Designing a minibinder for an AP2/ERF domain-containing protein

The target is an AP2/ERF domain-containing protein, or possibly one domain of it: MEKLKGVFKAYKKNGEAYYRSSITYKNKHISLGSFKNPELAHKAYLEAYEIFFNKNTTLLGYCEDHILSFEKWVILHNFRDNGYYFGNPIYLHKYYFSYYLDPQTELKFDADDLFYYASHKIHRKNGYFYVNDYGFQQNILNRYGIRNFAVKDRDYRFKNGDEYDFRHYNIEIINPYYGVCQEFRKNKLVYVARINIHGTWTIGVYSSPVKAAIAYNKAVDFVLAHGISSKNYVKNYIEELNSTQYQEIYSSIKISKKLKELAKKKTN

The starting design is an 81-residue minibinder: MEKFDIDIKDFKSYSDIKKFLEKFYPNGSIFDLLELLALLMRKLRKRLKKTKDPKEKEEIEQIINALTDIFLKLMKKKQNQ

Computed backbone of the complex, before any changes:
Amino acid sequence: MEKLKGVFKAYKKNGEAYYRSSITYKNKHISLGSFKNPELAHKAYLEAYEIFFNKNTTLLGYCEDHILSFEKWVILHNFRDNGYYFGNPIYLHKYYFSYYLDPQTELKFDADDLFYYASHKIHRKNGYFYVNDYGFQQNILNRYGIRNFAVKDRDYRFKNGDEYDFRHYNIEIINPYYGVCQEFRKNKLVYVARINIHGTWTIGVYSSPVKAAIAYNKAVDFVLAHGISSKNYVKNYIEELNSTQYQEIYSSIKISKKLKELAKKKTN
Amino acid sequence: MEKFDIDIKDFKSYSDIKKFLEKFYPNGSIFDLLELLALLMRKLRKRLKKTKDPKEKEEIEQIINALTDIFLKLMKKKQNQ
Repeated sequence: MEKLKGVFKAYKKNGEAYYRSSITYKNKHISLGSFKNPELAHKAYLEAYEIFFNKNTTLLGYCEDHILSFEKWVILHNFRDNGYYFGNPIYLHKYYFSYYLDPQTELKFDADDLFYYASHKIHRKNGYFYVNDYGFQQNILNRYGIRNFAVKDRDYRFKNGDEYDFRHYNIEIINPYYGVCQEFRKNKLVYVARINIHGTWTIGVYSSPVKAAIAYNKAVDFVLAHGISSKNYVKNYIEELNSTQYQEIYSSIKISKKLKELAKKKTN
Repeated sequence: MEKFDIDIKDFKSYSDIKKFLEKFYPNGSIFDLLELLALLMRKLRKRLKKTKDPKEKEEIEQIINALTDIFLKLMKKKQNQ
């Protein structure tokens, strides 16, 4: 009876046999997966052997006929080429890395994100990417200063046109604050604060995005104080101000009579 | 909350950063050191975006590259533990 290299028979709790595949490379014992028959397990071993010892394969050489998962394919190529074994489909370049969701989807990150994405798997849902962190799904855009409900090309953009490239040089934040958009009016850049009180209403027009953001916060405070508790407003955090500086600006902002009347009127 | 209150202006060279990190390492885990390196690189990239002086930009880029090299070496050391 000829023994297949890299194949180890095992049994499920119900007594059903299955076959584990593994390979050793640079003193690391690597699991290649579990399979229903020994021939598949051996083929996975042969694919990994070709990656490590024949070194004629590339990431782009992956095809549907391969027994190795694409995730494992990336992990093994990175270990071969760069000497790092990650549990996630990460491929290192000199000063950045790629995270592959599938053969057609390559995300790019600066090296400072490596520790985070080496331990947090990226998932795709309904057109966005997220990680599970402390039991919650966190949109990865938030790490790059992109607020929830930000609109691409209005509030942020990808400078090189690649929306899968999350390197810091590629991400431009246009409108970082809730309720605030920059606009050109009479050849001047202004910042318009707006709030939704059953329809969108202008709070004011400001020369400073910080002042516009605080105006939004003050309008939210007024609305919540006067009984519109069913709206989930999120207030802006102004990282560059201490509490004294914030209060000085906050106190200077006037909320119009019309907006105060609108906030007191409820529509069901 | 930020674990380390570090101002990059206190470091004159790559060697100063290395000495600081080596001094910290005996008192913290390799996990804490990796978090520190990631934080420093992120702060430097923020500063790089705001910097217009070409000489200062080049200095910041060199520091980021050095921190990246240290970070990758530590990641490999953690993998071998």

The binder meets the target with its second and third helices. From helix 2, F31 and L34 rest on target F115, and M41 lies against target D112. A run of basic residues follows: R42, R45 and K46 pair with acidic target side chains, while K49 hydrogen bonds to the backbone of target H168 and I171. Helix 3 stretches from target Y95, past A111 and L114, to an aromatic loop containing Y84, Y85 and F86.

All structures and outcomes here are computed predictions, and none has been checked by experiment. Each design is made from the current lead, the best design so far, and is compared with it.

1. Q: What happens when R45E in helix 2 is combined with F71P in helix 3? A: The pair is predicted to diminish binding, so the starting design remains the current lead. Binder R45 forms salt bridges with target D110 and D112 and lies against H168, while F71 covers target L114 and F115. The variant cannot be placed reliably on the target. Glutamate would bring negative charge to an acidic patch, and proline tends to break a helix, so either replacement could be responsible.

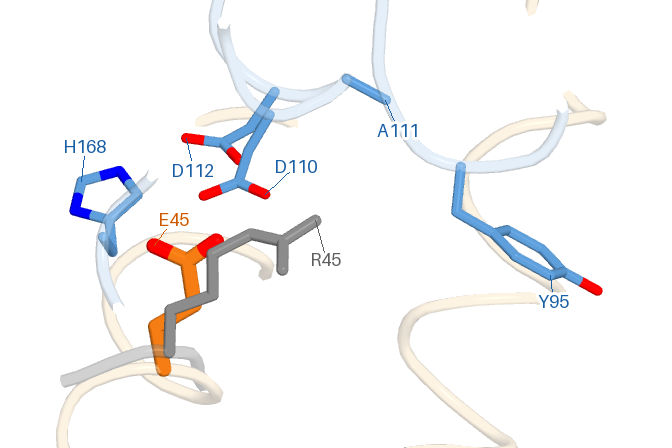
R45E is overlaid on the earlier pose, with the old side chain in gray, the new one in orange, and target residues including D110, D112 and H168 in blue. Throughout, dashed lines are the polar contacts of just the one model drawn; the text goes by what most predictions agree on, which may be fewer bonds.

2. Q: How does the binder respond to R42Y in helix 2? A: This design scores below the current lead and is dropped. Arginine here makes salt bridges with target D112 and D113 and a hydrogen bond to the backbone of R143, although it also comes near that residue's positive charge. With tyrosine, the binder's position becomes uncertain. The large ring may fit poorly, or this version of the interface may miss the polar links.

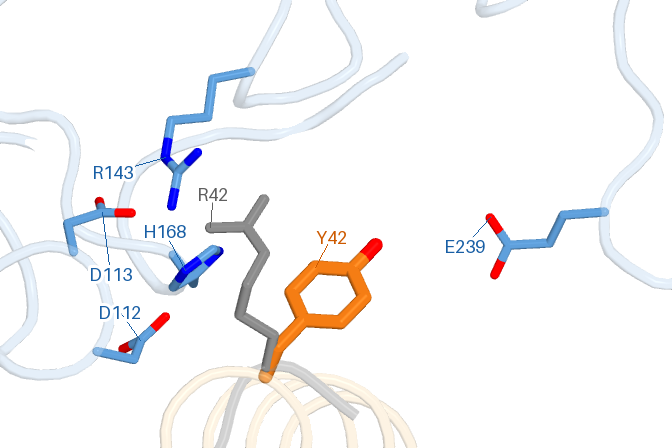
Position 42 is shown for R42Y, near target D112, D113 and R143.

3. Q: What is the effect of F71A in helix 3? A: Predicted binding stays about level, and the current lead stands. The phenylalanine ring lies on target L114 and F115, whereas alanine makes no lasting contact. Binder L72 now reaches L114, and R42 stops packing against target D112. The neighbouring leucine may partly compensate, and the ring appears dispensable in this design.

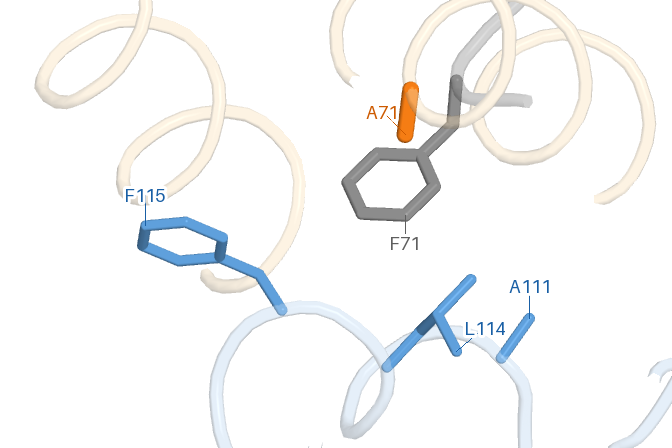
F71A appears beside target A111, L114 and F115.

4. Q: How does a design with E35I in helix 2 and L72T in helix 3 compare? A: It is predicted to diminish binding, and neither replacement is kept. Binder E35 only grazes target F115. L72 is more engaged, with its side chain against target Y84 and L92 and its backbone hydrogen bonded to Y84. No dependable complex emerges for the variant. A shorter, polar threonine plausibly suits that hydrophobic spot less well, but E35I may also contribute.

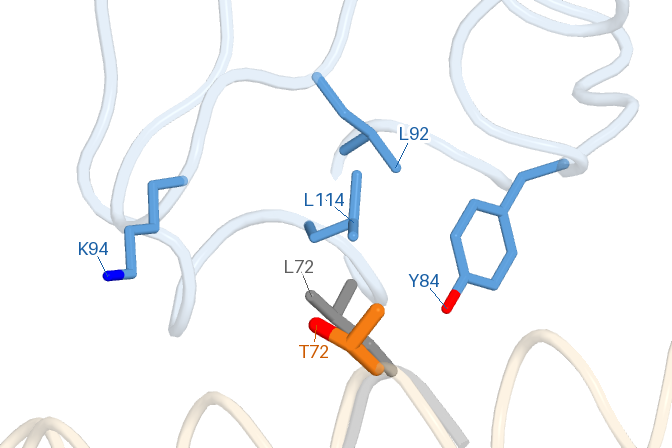
L72T is superimposed on the earlier pose, among target Y84, L92, K94 and L114.

5. Q: What follows from A38I in helix 2 together with M75I in helix 3? A: The combination is predicted to boost binding and becomes the current lead. Where alanine hardly reaches target D112, I38 packs against both D112 and F115. At position 75, methionine's contact with target F86 gives way to isoleucine's contacts with Y84 and F115. Elsewhere, binder F31 leaves F115, and R42 moves its hydrogen bond from the backbone of target R143 to that of D112. Closer hydrophobic packing around F115 is a likely explanation, though the two replacements cannot be judged separately.

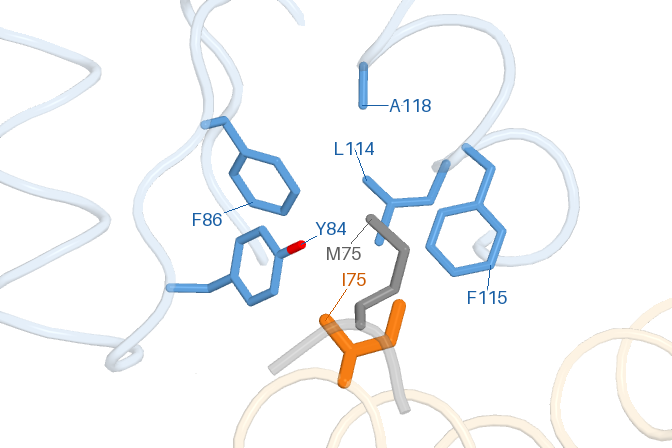
M75I is drawn with target Y84, F86, L114 and F115.

6. Q: What does M1S do at the binder's N-terminus? A: It leaves predicted binding essentially unchanged and is not carried forward. Neither methionine nor serine holds a contact with the target from this loop, which fits the lack of effect.

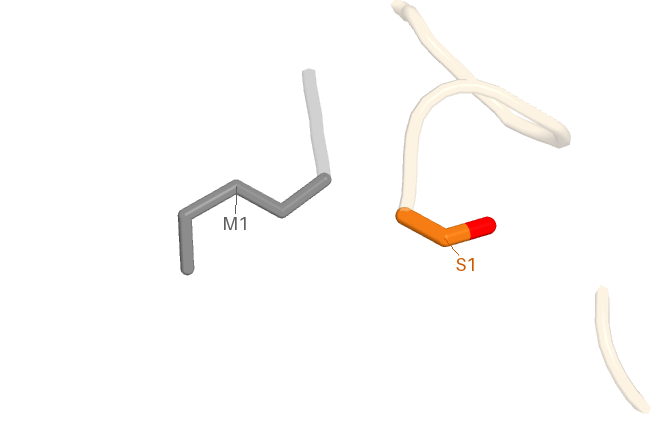
M1S is shown with no target residue near enough to draw.

7. Q: How does K78Y, near the end of helix 3, fare? A: The design scores about the same as the current lead, so lysine stays. Neither side chain settles against the target in this design, and binder R42 loses its hydrogen bond to the backbone of target D112. The added ring finds no partner here, which may be why it brings no benefit.

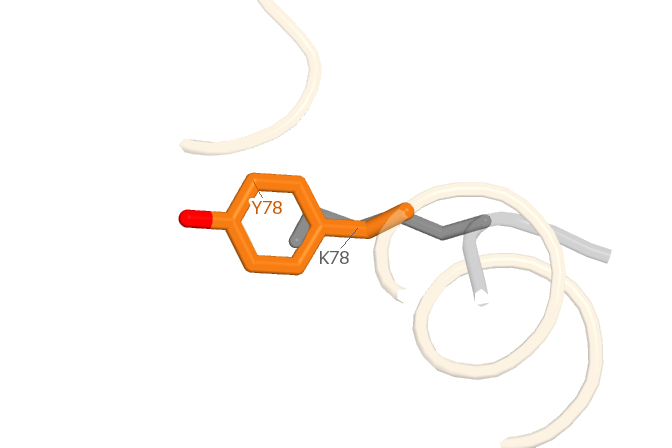
The view of K78Y has no target residue within drawing range.

8. Q: What comes of pairing L40I in helix 2 with T68I in helix 3? A: This design scores above the current lead and takes its place. Position 40 has no stable target contact with either residue. In the design being replaced, T68 touches only target Y95, whereas I68 touches both Y95 and A111. Binder F31 returns to target F115 as L34 leaves it, K76 gains contact with target G83, and R42 loses its salt bridge and hydrogen bond to D112. Isoleucine keeps threonine's branched shape while exchanging a hydroxyl for hydrocarbon, which should suit a ring and a methyl group. That makes T68I the more obvious candidate, but an indirect effect of L40I remains possible.

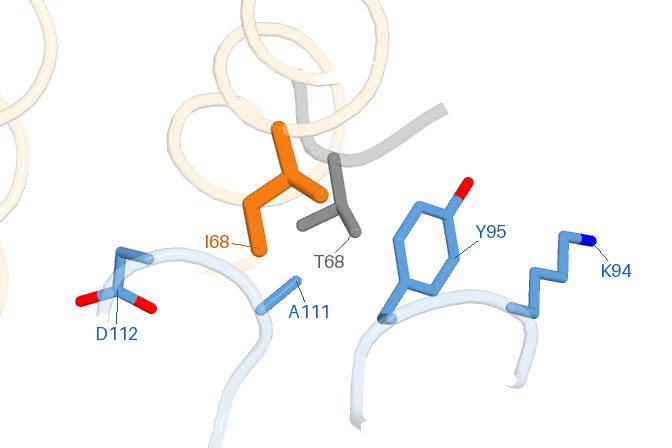
T68I sits near target K94, Y95, A111 and D112.

9. Q: What is the result of R45L in helix 2? A: It is predicted to diminish binding sharply and is discarded. Arginine pairs with target D110 and D112 and packs on H168, but with leucine the binder has no well-defined placement. Leucine suits a helix yet cannot form salt bridges. Because this replacement comes alone, it suggests that the acidic patch needs a long, positive partner, a reading that also fits the design containing R45E.

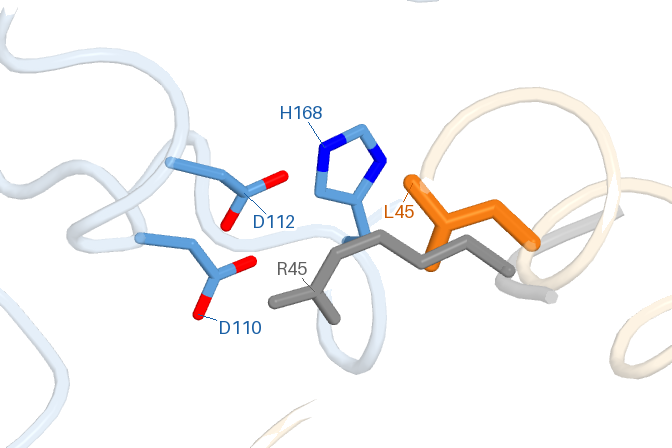
R45L is laid over the earlier pose, next to target D110, D112 and H168.

10. Q: How does L72V in helix 3 affect the design? A: The variant scores far below the current lead, and leucine is retained. L72 packs on target L92 and makes a backbone hydrogen bond to Y84, while the valine design yields no trustworthy arrangement. Valine has the same backbone groups and is also hydrophobic, so shape probably matters. Like the threonine tried earlier, it is shorter, branches next to the backbone and may fall short of L92.

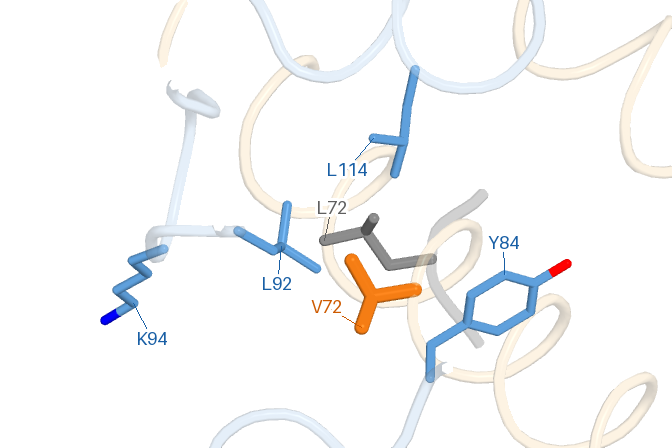
L72V is pictured among target Y84, L92, K94 and L114.

11. Q: What happens with I68L in helix 3? A: Predicted binding falls steeply, and the current lead keeps its isoleucine. I68 fits against target Y95 and A111, but the leucine variant cannot be positioned with confidence. The two residues have the same atoms and differ in where they branch. Threonine and isoleucine both branch at the first side-chain carbon and both give a defined complex, suggesting that this spot prefers that shape.

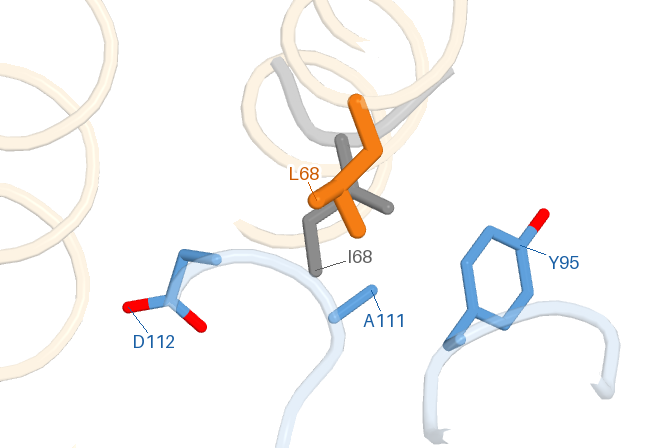
I68L is displayed with target Y95, A111 and D112.

12. Q: How does K78Y in helix 3 fare in the present background? A: This time it is predicted to boost binding, and the design becomes the current lead. Lysine has no persistent contact, whereas Y78 packs on target F115, and binder L34 regains that ring too. The extra aromatic packing probably accounts for the gain. The binder has acquired L40I and T68I since design 7, and these may shift it enough for tyrosine to reach. A replacement's value can depend on the rest of the sequence.

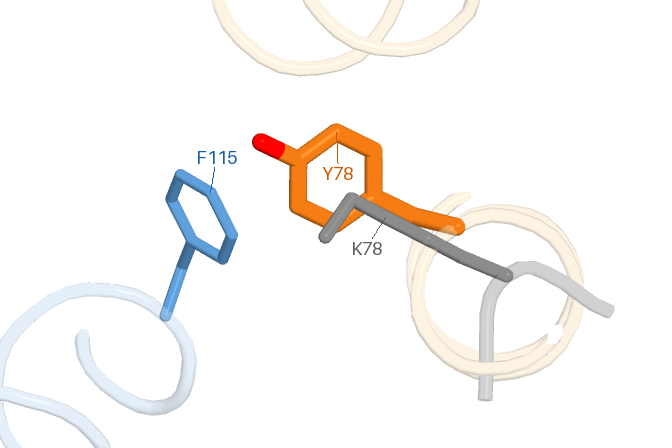
K78Y is shown alongside target F115.

13. Q: What do M41I in helix 2 and L72N in helix 3 do together? A: They put the design far below the current lead, and both are set aside. M41 lies against target D112, and L72 has its contacts with target L92 and Y84. The prediction for the variant settles on no clear binding position. A polar asparagine is probably a poor partner for L92, in keeping with the other results at position 72. However, M41I adds branching close to the helix backbone and may share the blame.

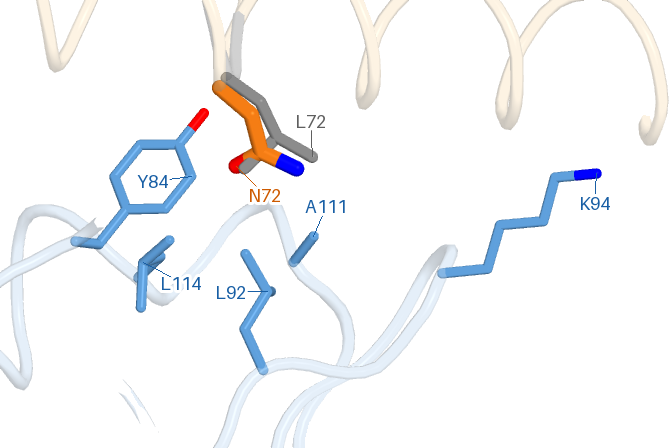
L72N is placed on the earlier pose, surrounded by target Y84, L92, K94, A111 and L114.

14. Q: What is the combined effect of F31K, L34I and M41L, all in helix 2? A: The design scores above the current lead, and all three replacements are carried forward. Each position keeps its partner: K31 and I34 pack on target F115, and L41 on D112. Lysine can lay the hydrocarbon part of its side chain against a ring, which may let it stand in for phenylalanine. Binder I75 picks up F115 again, while R45 loses packing against D112 but keeps the salt bridge. These small shifts do not clearly explain the gain or single out one replacement.

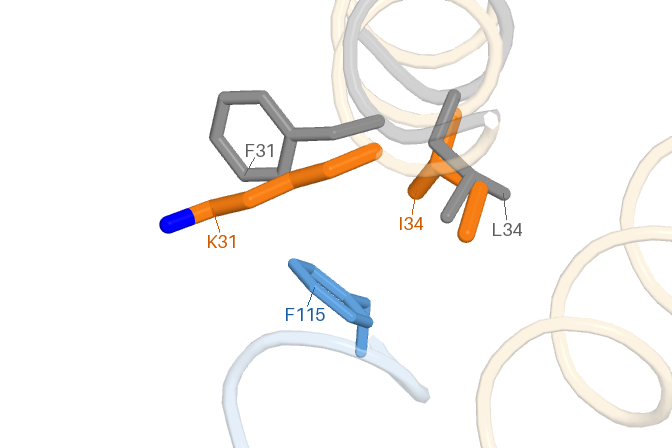
F31K and L34I are drawn with target F115.

15. Q: What does I8V do in the loop near the binder's N-terminus? A: Predicted binding holds roughly steady, and the current lead is unchanged. Neither residue maintains contact with the target, so removing a methyl group here has little apparent bearing on the interface.

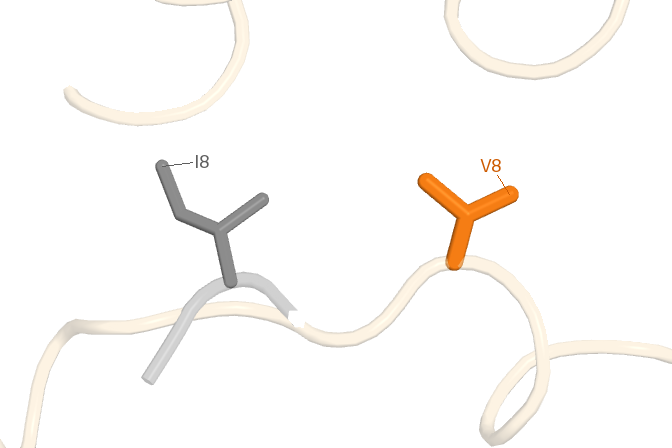
I8V is shown with the old binder overlaid on the new pose and no target residue close enough to include.

16. Q: How does the binder respond to K3E in the N-terminal loop plus R42H in helix 2? A: The design scores about even with the current lead, and neither replacement is adopted. Position 3 makes no regular target contact with either charge. By this stage R42 has lost its salt bridges and merely sits near the like charge of target R143, while histidine has no consistent partner. There seems to be little left to lose here, unlike in the starting design, where R42Y displaced a well-connected arginine.

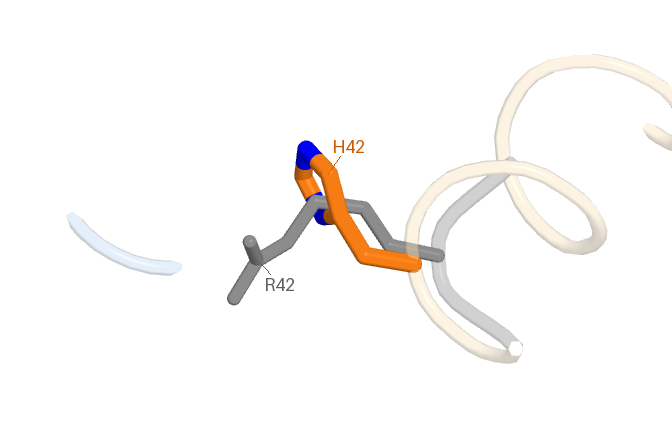
R42H appears with no target residue close enough to be drawn.

The best design overall is design 14: MEKFDIDIKDFKSYSDIKKFLEKFYPNGSIKDLIELLILILRKLRKRLKKTKDPKEKEEIEQIINALIDIFLKLIKKYQNQ

It carries F31K, L34I, A38I, L40I, M41L, T68I, M75I and K78Y. It scores far above the starting design, and its interface is predicted with confidence.

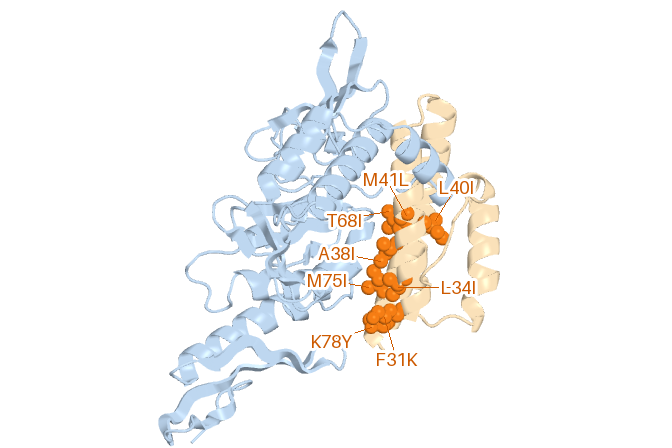
The whole final complex has the target in pale blue, the binder in pale orange, and side chains that differ from the start as orange spheres.

What does this target want from a binder? The predictions favor hydrophobic packing around target F115, supplied by binder I34, I38, I75 and Y78, with K31 also against the ring. Tyrosine at 78 helps only in the design where it reaches F115. Along helix 3, they favor isoleucine at 68 against target Y95 and A111, and leucine at 72 against L92. Binder K76 and Q79 extend the interface along the target loop from G83 to Y85.

On the charged side, the predictions favor arginine at 45, facing target D110 and D112, with L41 packed against D112. K46 pairs with target E239 and K49 bonds to the backbone of H168 and I171, although neither lysine is tested by replacement.

The clearest things to avoid are leucine at 45 or 68 and valine at 72. Tyrosine at 42 is disfavored in the starting design. Glutamate at 45, proline at 71 and polar residues at 72 are also suspect, though each appears only alongside another replacement. Positions 1, 3 and 8 seem to matter little, and alanine at 71 and histidine at 42 are tolerated in the designs where they are tried.